The target was a DUF488 domain-containing protein from Candidatus Bipolaricaulota, and the binder was a nanobody. All structures and effects on binding described here came from computational prediction, with nothing measured.

Target sequence: MALRQTYLSMKSKLPPGAETVLVMRGRGNDDLAPAEELFHEFSELKGEFVPGCGYPSAIHYAWEKSDYERRFRSQIRANPRALARLKELADRATTRDIFLICYEGEDKPCHRHLLLEIAQEEFGAIVDPRPFRPAGDPNSP

Starting nanobody: EVQLVESGGGLVQAGGSLRLSCVASGIIIRDHVMAWYRQPPGNERDWVATIEGDELDYADSVKGRFTVSRDNAKNTLYLQMNSLEPEDTATYYCWDYQKDIWGQGTLVTVSS

A model of the two together, with the target as the first chain:
Amino acid sequence: MALRQTYLSMKSKLPPGAETVLVMRGRGNDDLAPAEELFHEFSELKGEFVPGCGYPSAIHYAWEKSDYERRFRSQIRANPRALARLKELADRATTRDIFLICYEGEDKPCHRHLLLEIAQEEFGAIVDPRPFRPAGDPNSP
Amino acid sequence: EVQLVESGGGLVQAGGSLRLSCVASGIIIRDHVMAWYRQPPGNERDWVATIEGDELDYADSVKGRFTVSRDNAKNTLYLQMNSLEPEDTATYYCWDYQKDIWGQGTLVTVSS
Repeated sequence: MALRQTYLSMKSKLPPGAETVLVMRGRGNDDLAPAEELFHEFSELKGEFVPGCGYPSAIHYAWEKSDYERRFRSQIRANPRALARLKELADRATTRDIFLICYEGEDKPCHRHLLLEIAQEEFGAIVDPRPFRPAGDPNSP
Repeated sequence: EVQLVESGGGLVQAGGSLRLSCVASGIIIRDHVMAWYRQPPGNERDWVATIEGDELDYADSVKGRFTVSRDNAKNTLYLQMNSLEPEDTATYYCWDYQKDIWGQGTLVTVSS
């Protein structure tokens, strides 16, 4: 049993009764979503991406250029409500799998991975960051 | 240039129906995560529904009453709203996740 992660288009393939927590803005867990200023800057930077610039995608470019990882980690650690929510999830994840869900697939950076790391670092959470693989899918990464 | 243009809002009595449209240009909506949000007067913007491929998801407050769909040939996202209630009164916005682009909104007013 662990705190886990996946993305929205995989949600329907999760085991019946799997607990899911949507961590994108406006879906009930905004304290765990990127602040609006960070998300806006990230989105503008995606529009500045030019193929061939040394990054594999607009998302990778925007992630690096916005300093997203440092800023998001700082946001979470400075917000007592975010930390309390992560601790509550970490504690419940000892007895069930709980999936943090955002939009980005496994080949792109996403804040859901940072949340797993923060929960582990701050609260000793048991985490499983590996991609969820539906039973019987031999081509799943 | 990516643009999203909502239409179909208006005044409707409680129990009534409306269909909202969002015409997209500059993107092919079939390949995008698209959503509807609404902003009640004097309140923050609330999520209503999301469509990604064949996956549909709805806020609890609208499940069974609202349906999100798209017409790929017209590059248009729809929100069918049935059994409307006064608390559904809001400006409704279409949103594209990949580009983080919003439409200008269309006002829905549900009278008792």

The site comprised the target's helical residues L8, S9, F39, H40, S43 and K46, strand residue L22, and loop residues R25, G26, R27, Y103 and E104. Numbering runs sequentially along each chain and follows no antibody scheme.

In the starting model, the nanobody's V33 and Y97 lay against target Y103, while its W95 and D100 met target F39. Its W47 and D57 engaged target R27, the latter through a salt bridge. Each step mutated the template, meaning the best design up to that point, and was compared with it.

## Step 1: position 52

Mutating E to I at position 52, in CDR2, gave a predicted gain. The glutamate had only grazed target L8 and S9, whereas the isoleucine settled against L8. A branched hydrocarbon probably suited this leucine better than a carboxylate, which is costly to shield from water. The variant became the template.

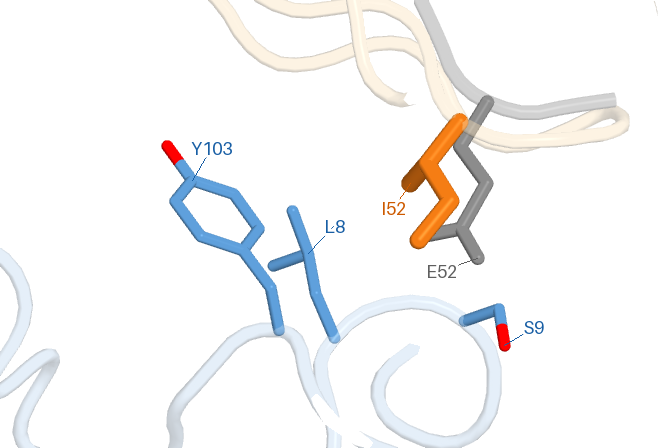
E to I at position 52 beside target L8, S9 and Y103, with the old side chain gray, the new one orange and target residues blue. In every panel, a dashed line is a polar contact in that particular model; the description keeps to bonds found in a majority of the models.

## Step 2: positions 28 and 52

I to T at position 28, in CDR1, together with I to D at position 52 caused a large predicted loss. I28 had no lasting contact with the target, while I52 had rested on target L8. The variant could not be placed reliably. Returning a charge to the neighborhood of the leucine was the likelier cause, although the mutations were not separated. Both were dropped.

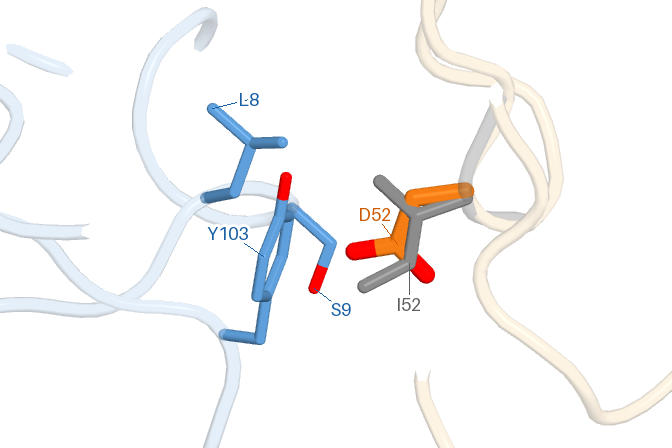
I to D at position 52, overlaid on the template's pose, near target L8, S9 and Y103.

## Step 3: position 55

With E changed to G at position 55, in CDR2, the design ranked far lower. E55 had leaned on target S9 and hydrogen-bonded to target S12, and the variant had no dependable binding geometry. Glycine offers no side chain to meet S9 and may also have loosened the loop. The template kept E55.

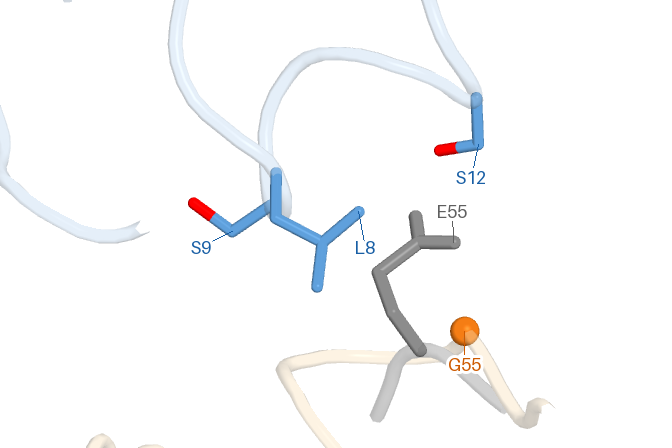
E to G at position 55, with target L8, S9 and S12.

## Step 4: position 50

T to I at position 50, in CDR2, came out far behind in the prediction and was discarded. T50 had lightly touched target L8, R27 and Y103, and its replacement left the complex poorly defined. Such faint contacts did not explain the size of the loss, though the threonine's dimensions or its hydroxyl may have mattered.

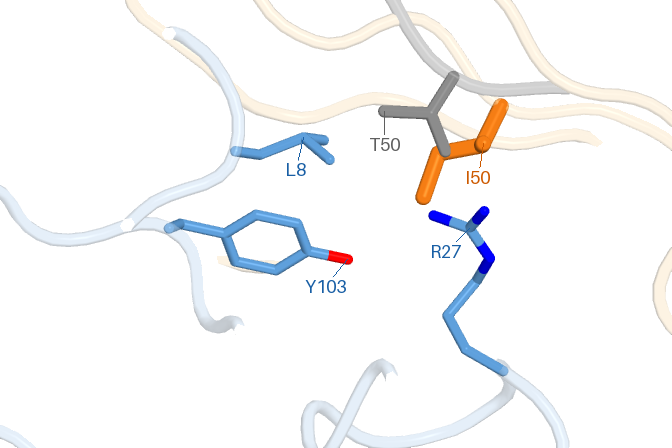
T to I at position 50 among target L8, R27 and Y103.

## Step 5: position 100

Changing D to W at position 100, in CDR3, made a much poorer predicted binder. In the template, D100 lay against target F39 and formed a hydrogen bond with target H40. No convincing complex emerged with tryptophan, which is far bulkier and lacks the carboxylate oxygens that can pair with a histidine. The aspartate stayed.

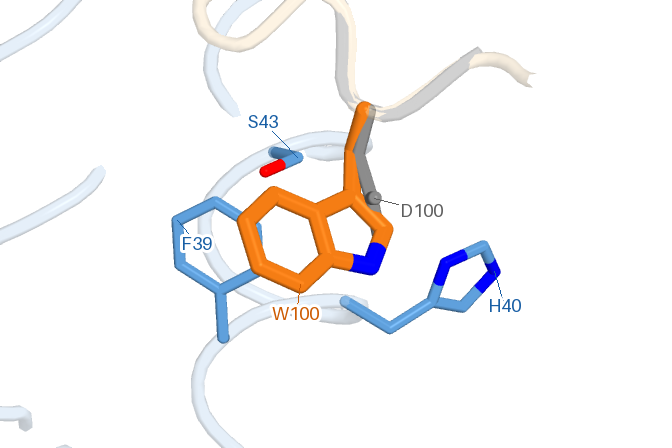
D to W at position 100, superimposed on the template's pose, beside target F39, H40 and S43.

## Step 6: position 99

After K was mutated to S at position 99, in CDR3, the nanobody was predicted to bind more tightly. The lysine had brushed target S43 and G47, and the serine brushed only S43, so no new contact accounted for the gain. A small, neutral residue may simply have been easier to accommodate at this edge of the interface. S99 joined I52 in the template.

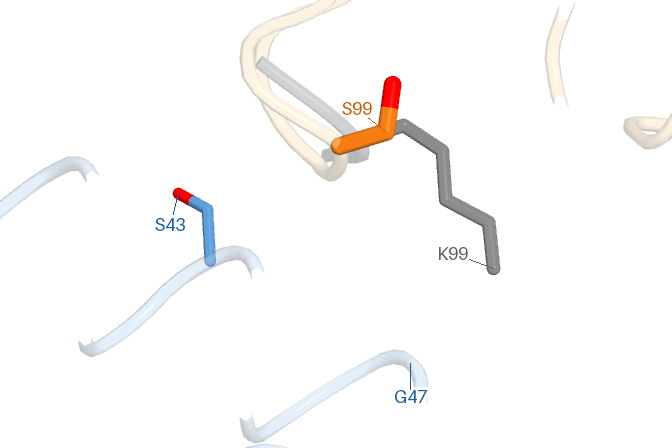
K to S at position 99 near target S43 and G47.

## Step 7: position 95

W to Y at position 95, in CDR3, produced a large predicted loss. W95 had contacted both F39 and Y103 of the target, and with tyrosine the binding mode became uncertain. The broad double ring of tryptophan presumably spanned these aromatic residues in a way that a single ring could not. W95 was retained.

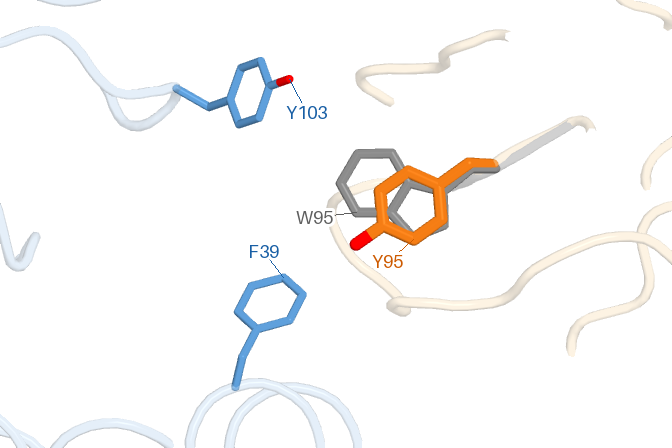
W to Y at position 95, laid over the template's pose, with target F39 and Y103.

## Step 8: position 50

The variant with T changed to S at position 50 ranked far lower and was set aside. Serine kept a hydroxyl but gave up a methyl group near target L8, R27 and Y103, and no reliable arrangement was found. Since the larger isoleucine had also lost heavily, the position seemed to need threonine's particular shape and polarity, despite its light contacts.

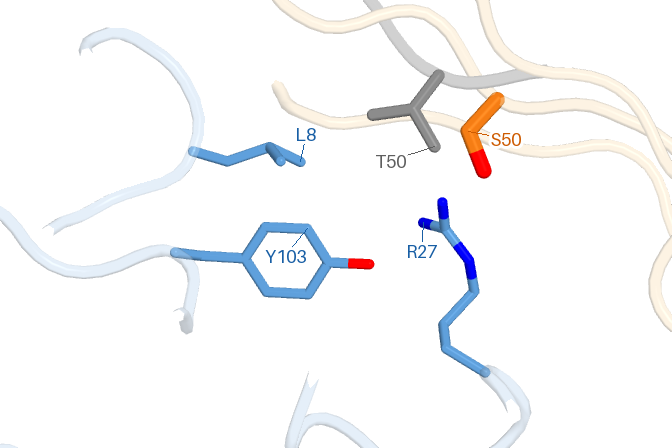
T to S at position 50, with target L8, R27 and Y103.

## Step 9: position 97

With Y mutated to H at position 97, in CDR3, the design was predicted to bind much more weakly. Y97 had nestled against target F39, Y103 and E104, making a hydrogen bond to the last. The variant did not settle convincingly on the target. Histidine, being shorter and more polar, probably could not reproduce that combination of ring contact and reach. The mutation was not kept.

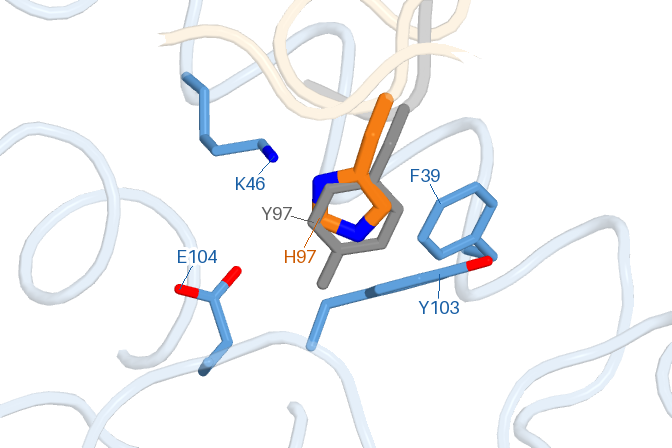
H in place of Y at position 97, overlaid on the template's pose, among target F39, K46, Y103 and E104.

## Step 10: position 97

Y to F at position 97 came out far behind in the prediction. Phenylalanine preserved the ring that had met target F39 and Y103, yet its complex could not be modelled with confidence. Because only the hydroxyl was missing, the hydrogen bond to target E104 appeared to be an important anchor. Y97 remained.

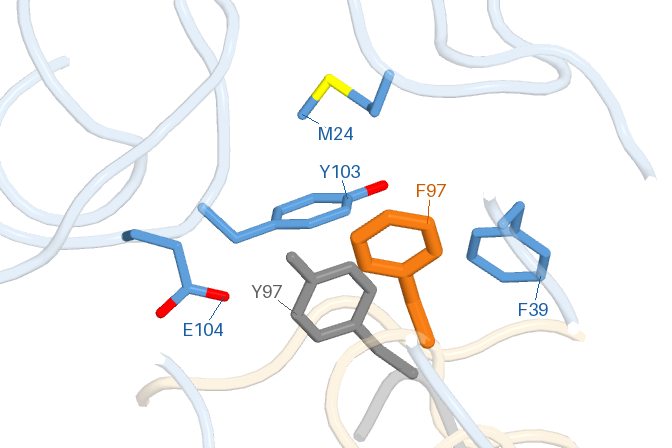
Y to F at position 97 beside target M24, F39, Y103 and E104.

## Step 11: positions 99 and 100

Combining S to W at position 99 with D to N at position 100 gave a poorer predicted binder. W99 only skimmed target S43, as the serine had. N100 still met target F39, but the hydrogen bond to H40 was gone. Either that lost bond or the unproductive bulk at position 99 could have been responsible, and neither mutation was carried forward.

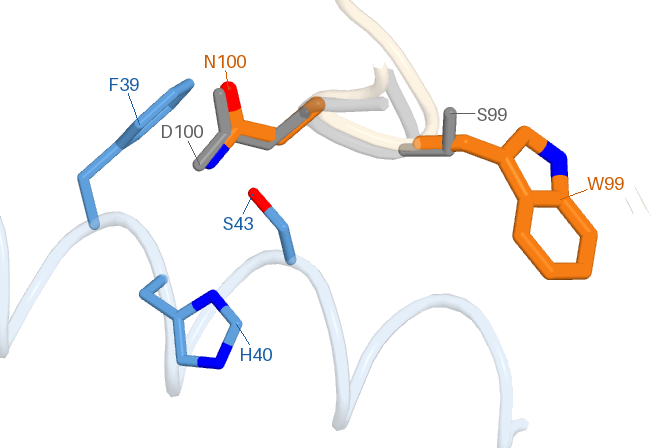
S to W at position 99 and D to N at position 100, near target F39, H40 and S43.

## Step 12: positions 28 and 33

I to T at position 28 and V to T at position 33, both in CDR1, left the predicted ranking essentially unchanged. Residue 28 still had no steady partner, and T33 lay against target Y103 just as V33 had. Threonine and valine are nearly the same shape, which may explain the tolerance. The template was left as it stood.

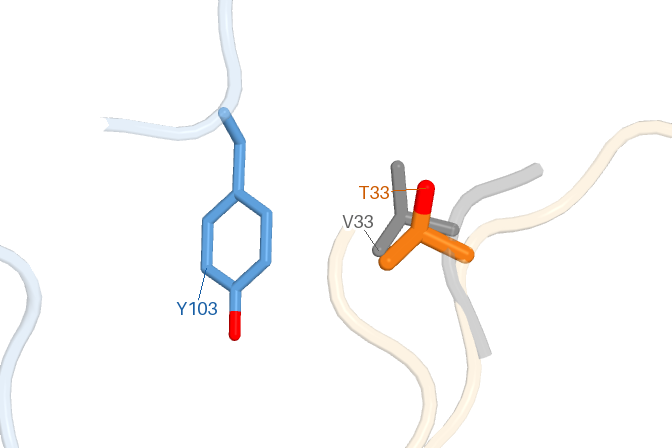
V to T at position 33 next to target Y103.

## Step 13: positions 28 and 55

I to T at position 28 with E to T at position 55 came out ahead in the prediction. T28 made no persistent contact. T55 kept the contact with target S9 without the glutamate's hydrogen bond to S12, which was evidently dispensable. Elsewhere, the nanobody's T50 now rested against target Y103. The shorter residue at 55 may have let CDR2 sit closer, but neither mutation was tested alone. Both entered the template.

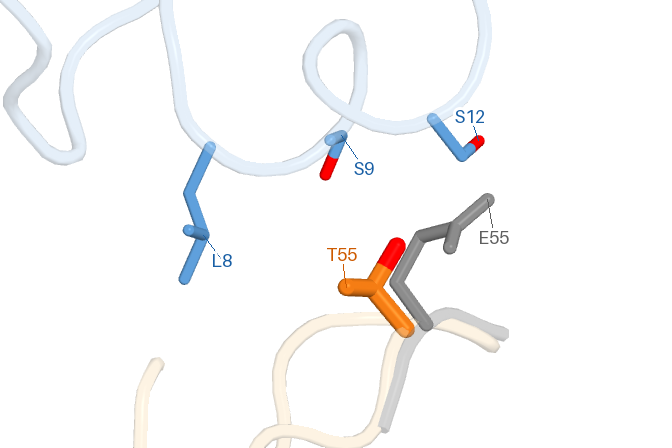
E to T at position 55, with target L8, S9 and S12.

## Step 14: positions 52 and 100

A large predicted loss followed I to Y at position 52 and D to E at position 100. In this template, I52 lightly touched target L8, S9 and Y103, while D100 met target F39 and bonded to H40. The variant's placement was unreliable. Tyrosine may have crowded its neighbors, or the longer glutamate may have misplaced its carboxylate. Both mutations were dropped.

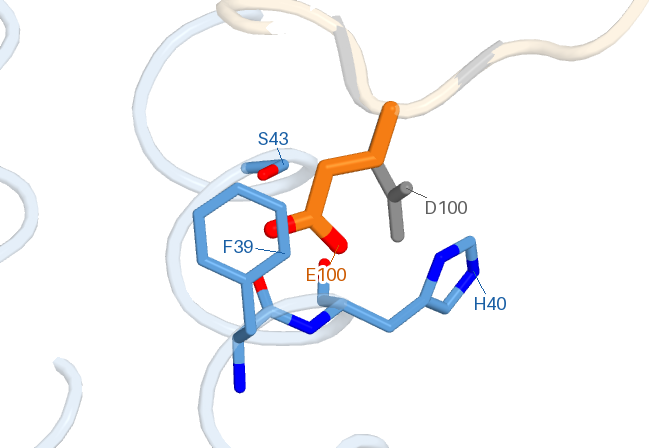
D to E at position 100, superimposed on the template's pose, near target F39, H40 and S43.

## Step 15: position 55

Mutating T to R at position 55 made the design rank far lower. T55 had sat against target S9, and no credible complex was obtained with arginine. Its long, positive side chain may have fitted poorly beside a stretch of the target that includes K11. T55 was kept.

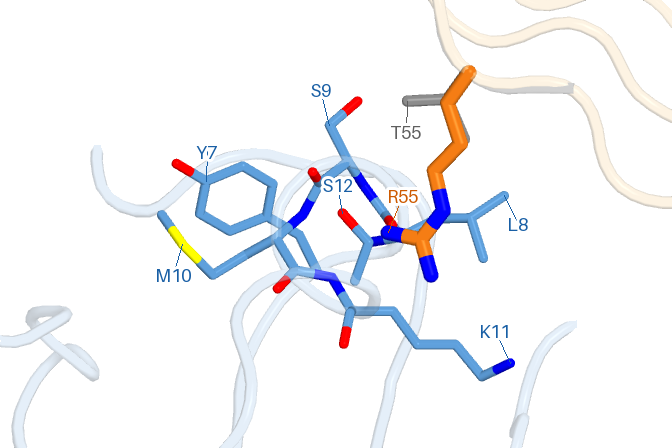
T to R at position 55, laid over the template's pose, alongside target Y7, L8, S9, M10, K11 and S12.

## Step 16: positions 33 and 99

V to F at position 33 plus S to H at position 99 yielded a much poorer predicted binder. V33 had fitted against target Y103 and S99 had grazed target S43, while the variant had no well-defined position. Crowding near Y103 was plausible, but both mutations added a ring and their effects could not be told apart. Neither was adopted.

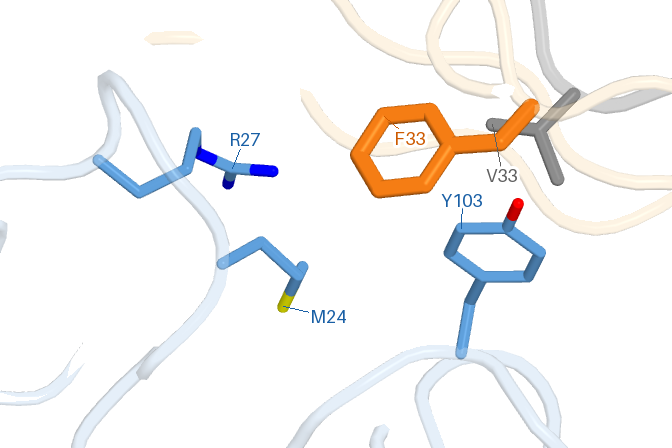
V to F at position 33 near target M24, R27 and Y103.

## The final design

The best design was the template from step 13, carrying T28, I52, T55 and S99. It ranked far higher than the start, although its predicted interface was only moderately confident.

Final nanobody: EVQLVESGGGLVQAGGSLRLSCVASGITIRDHVMAWYRQPPGNERDWVATIIGDTLDYADSVKGRFTVSRDNAKNTLYLQMNSLEPEDTATYYCWDYQSDIWGQGTLVTVSS

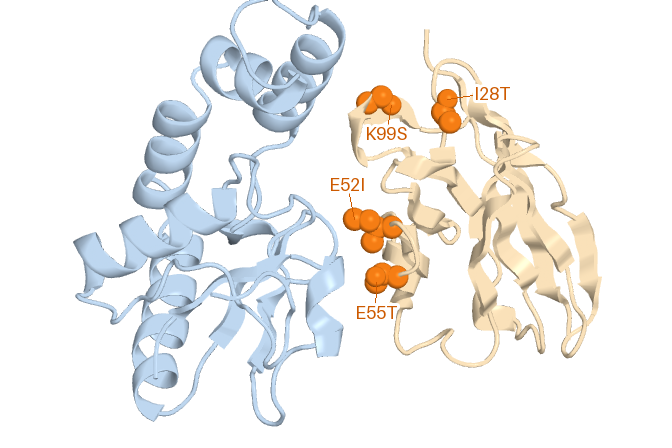
The whole final complex, with the target pale blue, the nanobody pale orange and the side chains that differ from the start as orange spheres.

The predictions favored W95 and Y97 against the target's F39 and Y103, with the tyrosine hydroxyl available for target E104. They also favored a short carboxylate at nanobody position 100 for target H40, and specifically threonine at 50 beside target Y103. The nanobody's W47 and D57 at target R27, and the backbone hydrogen bond from its Q98 to target K46, were present in both the starting and final models but were never varied.

Around this core, the preferred nanobody residues were modest in size: valine or threonine at 33, nonpolar isoleucine at 52 near target L8, threonine at 55 against target S9, and serine at 99. The predictions argued against smaller or hydroxyl-free rings in the core, glycine or arginine at 55, and tryptophan at 100. Less certainly, because those mutations came in pairs, they also disfavored aspartate at 52 and bulky rings at 33, 52 and 99.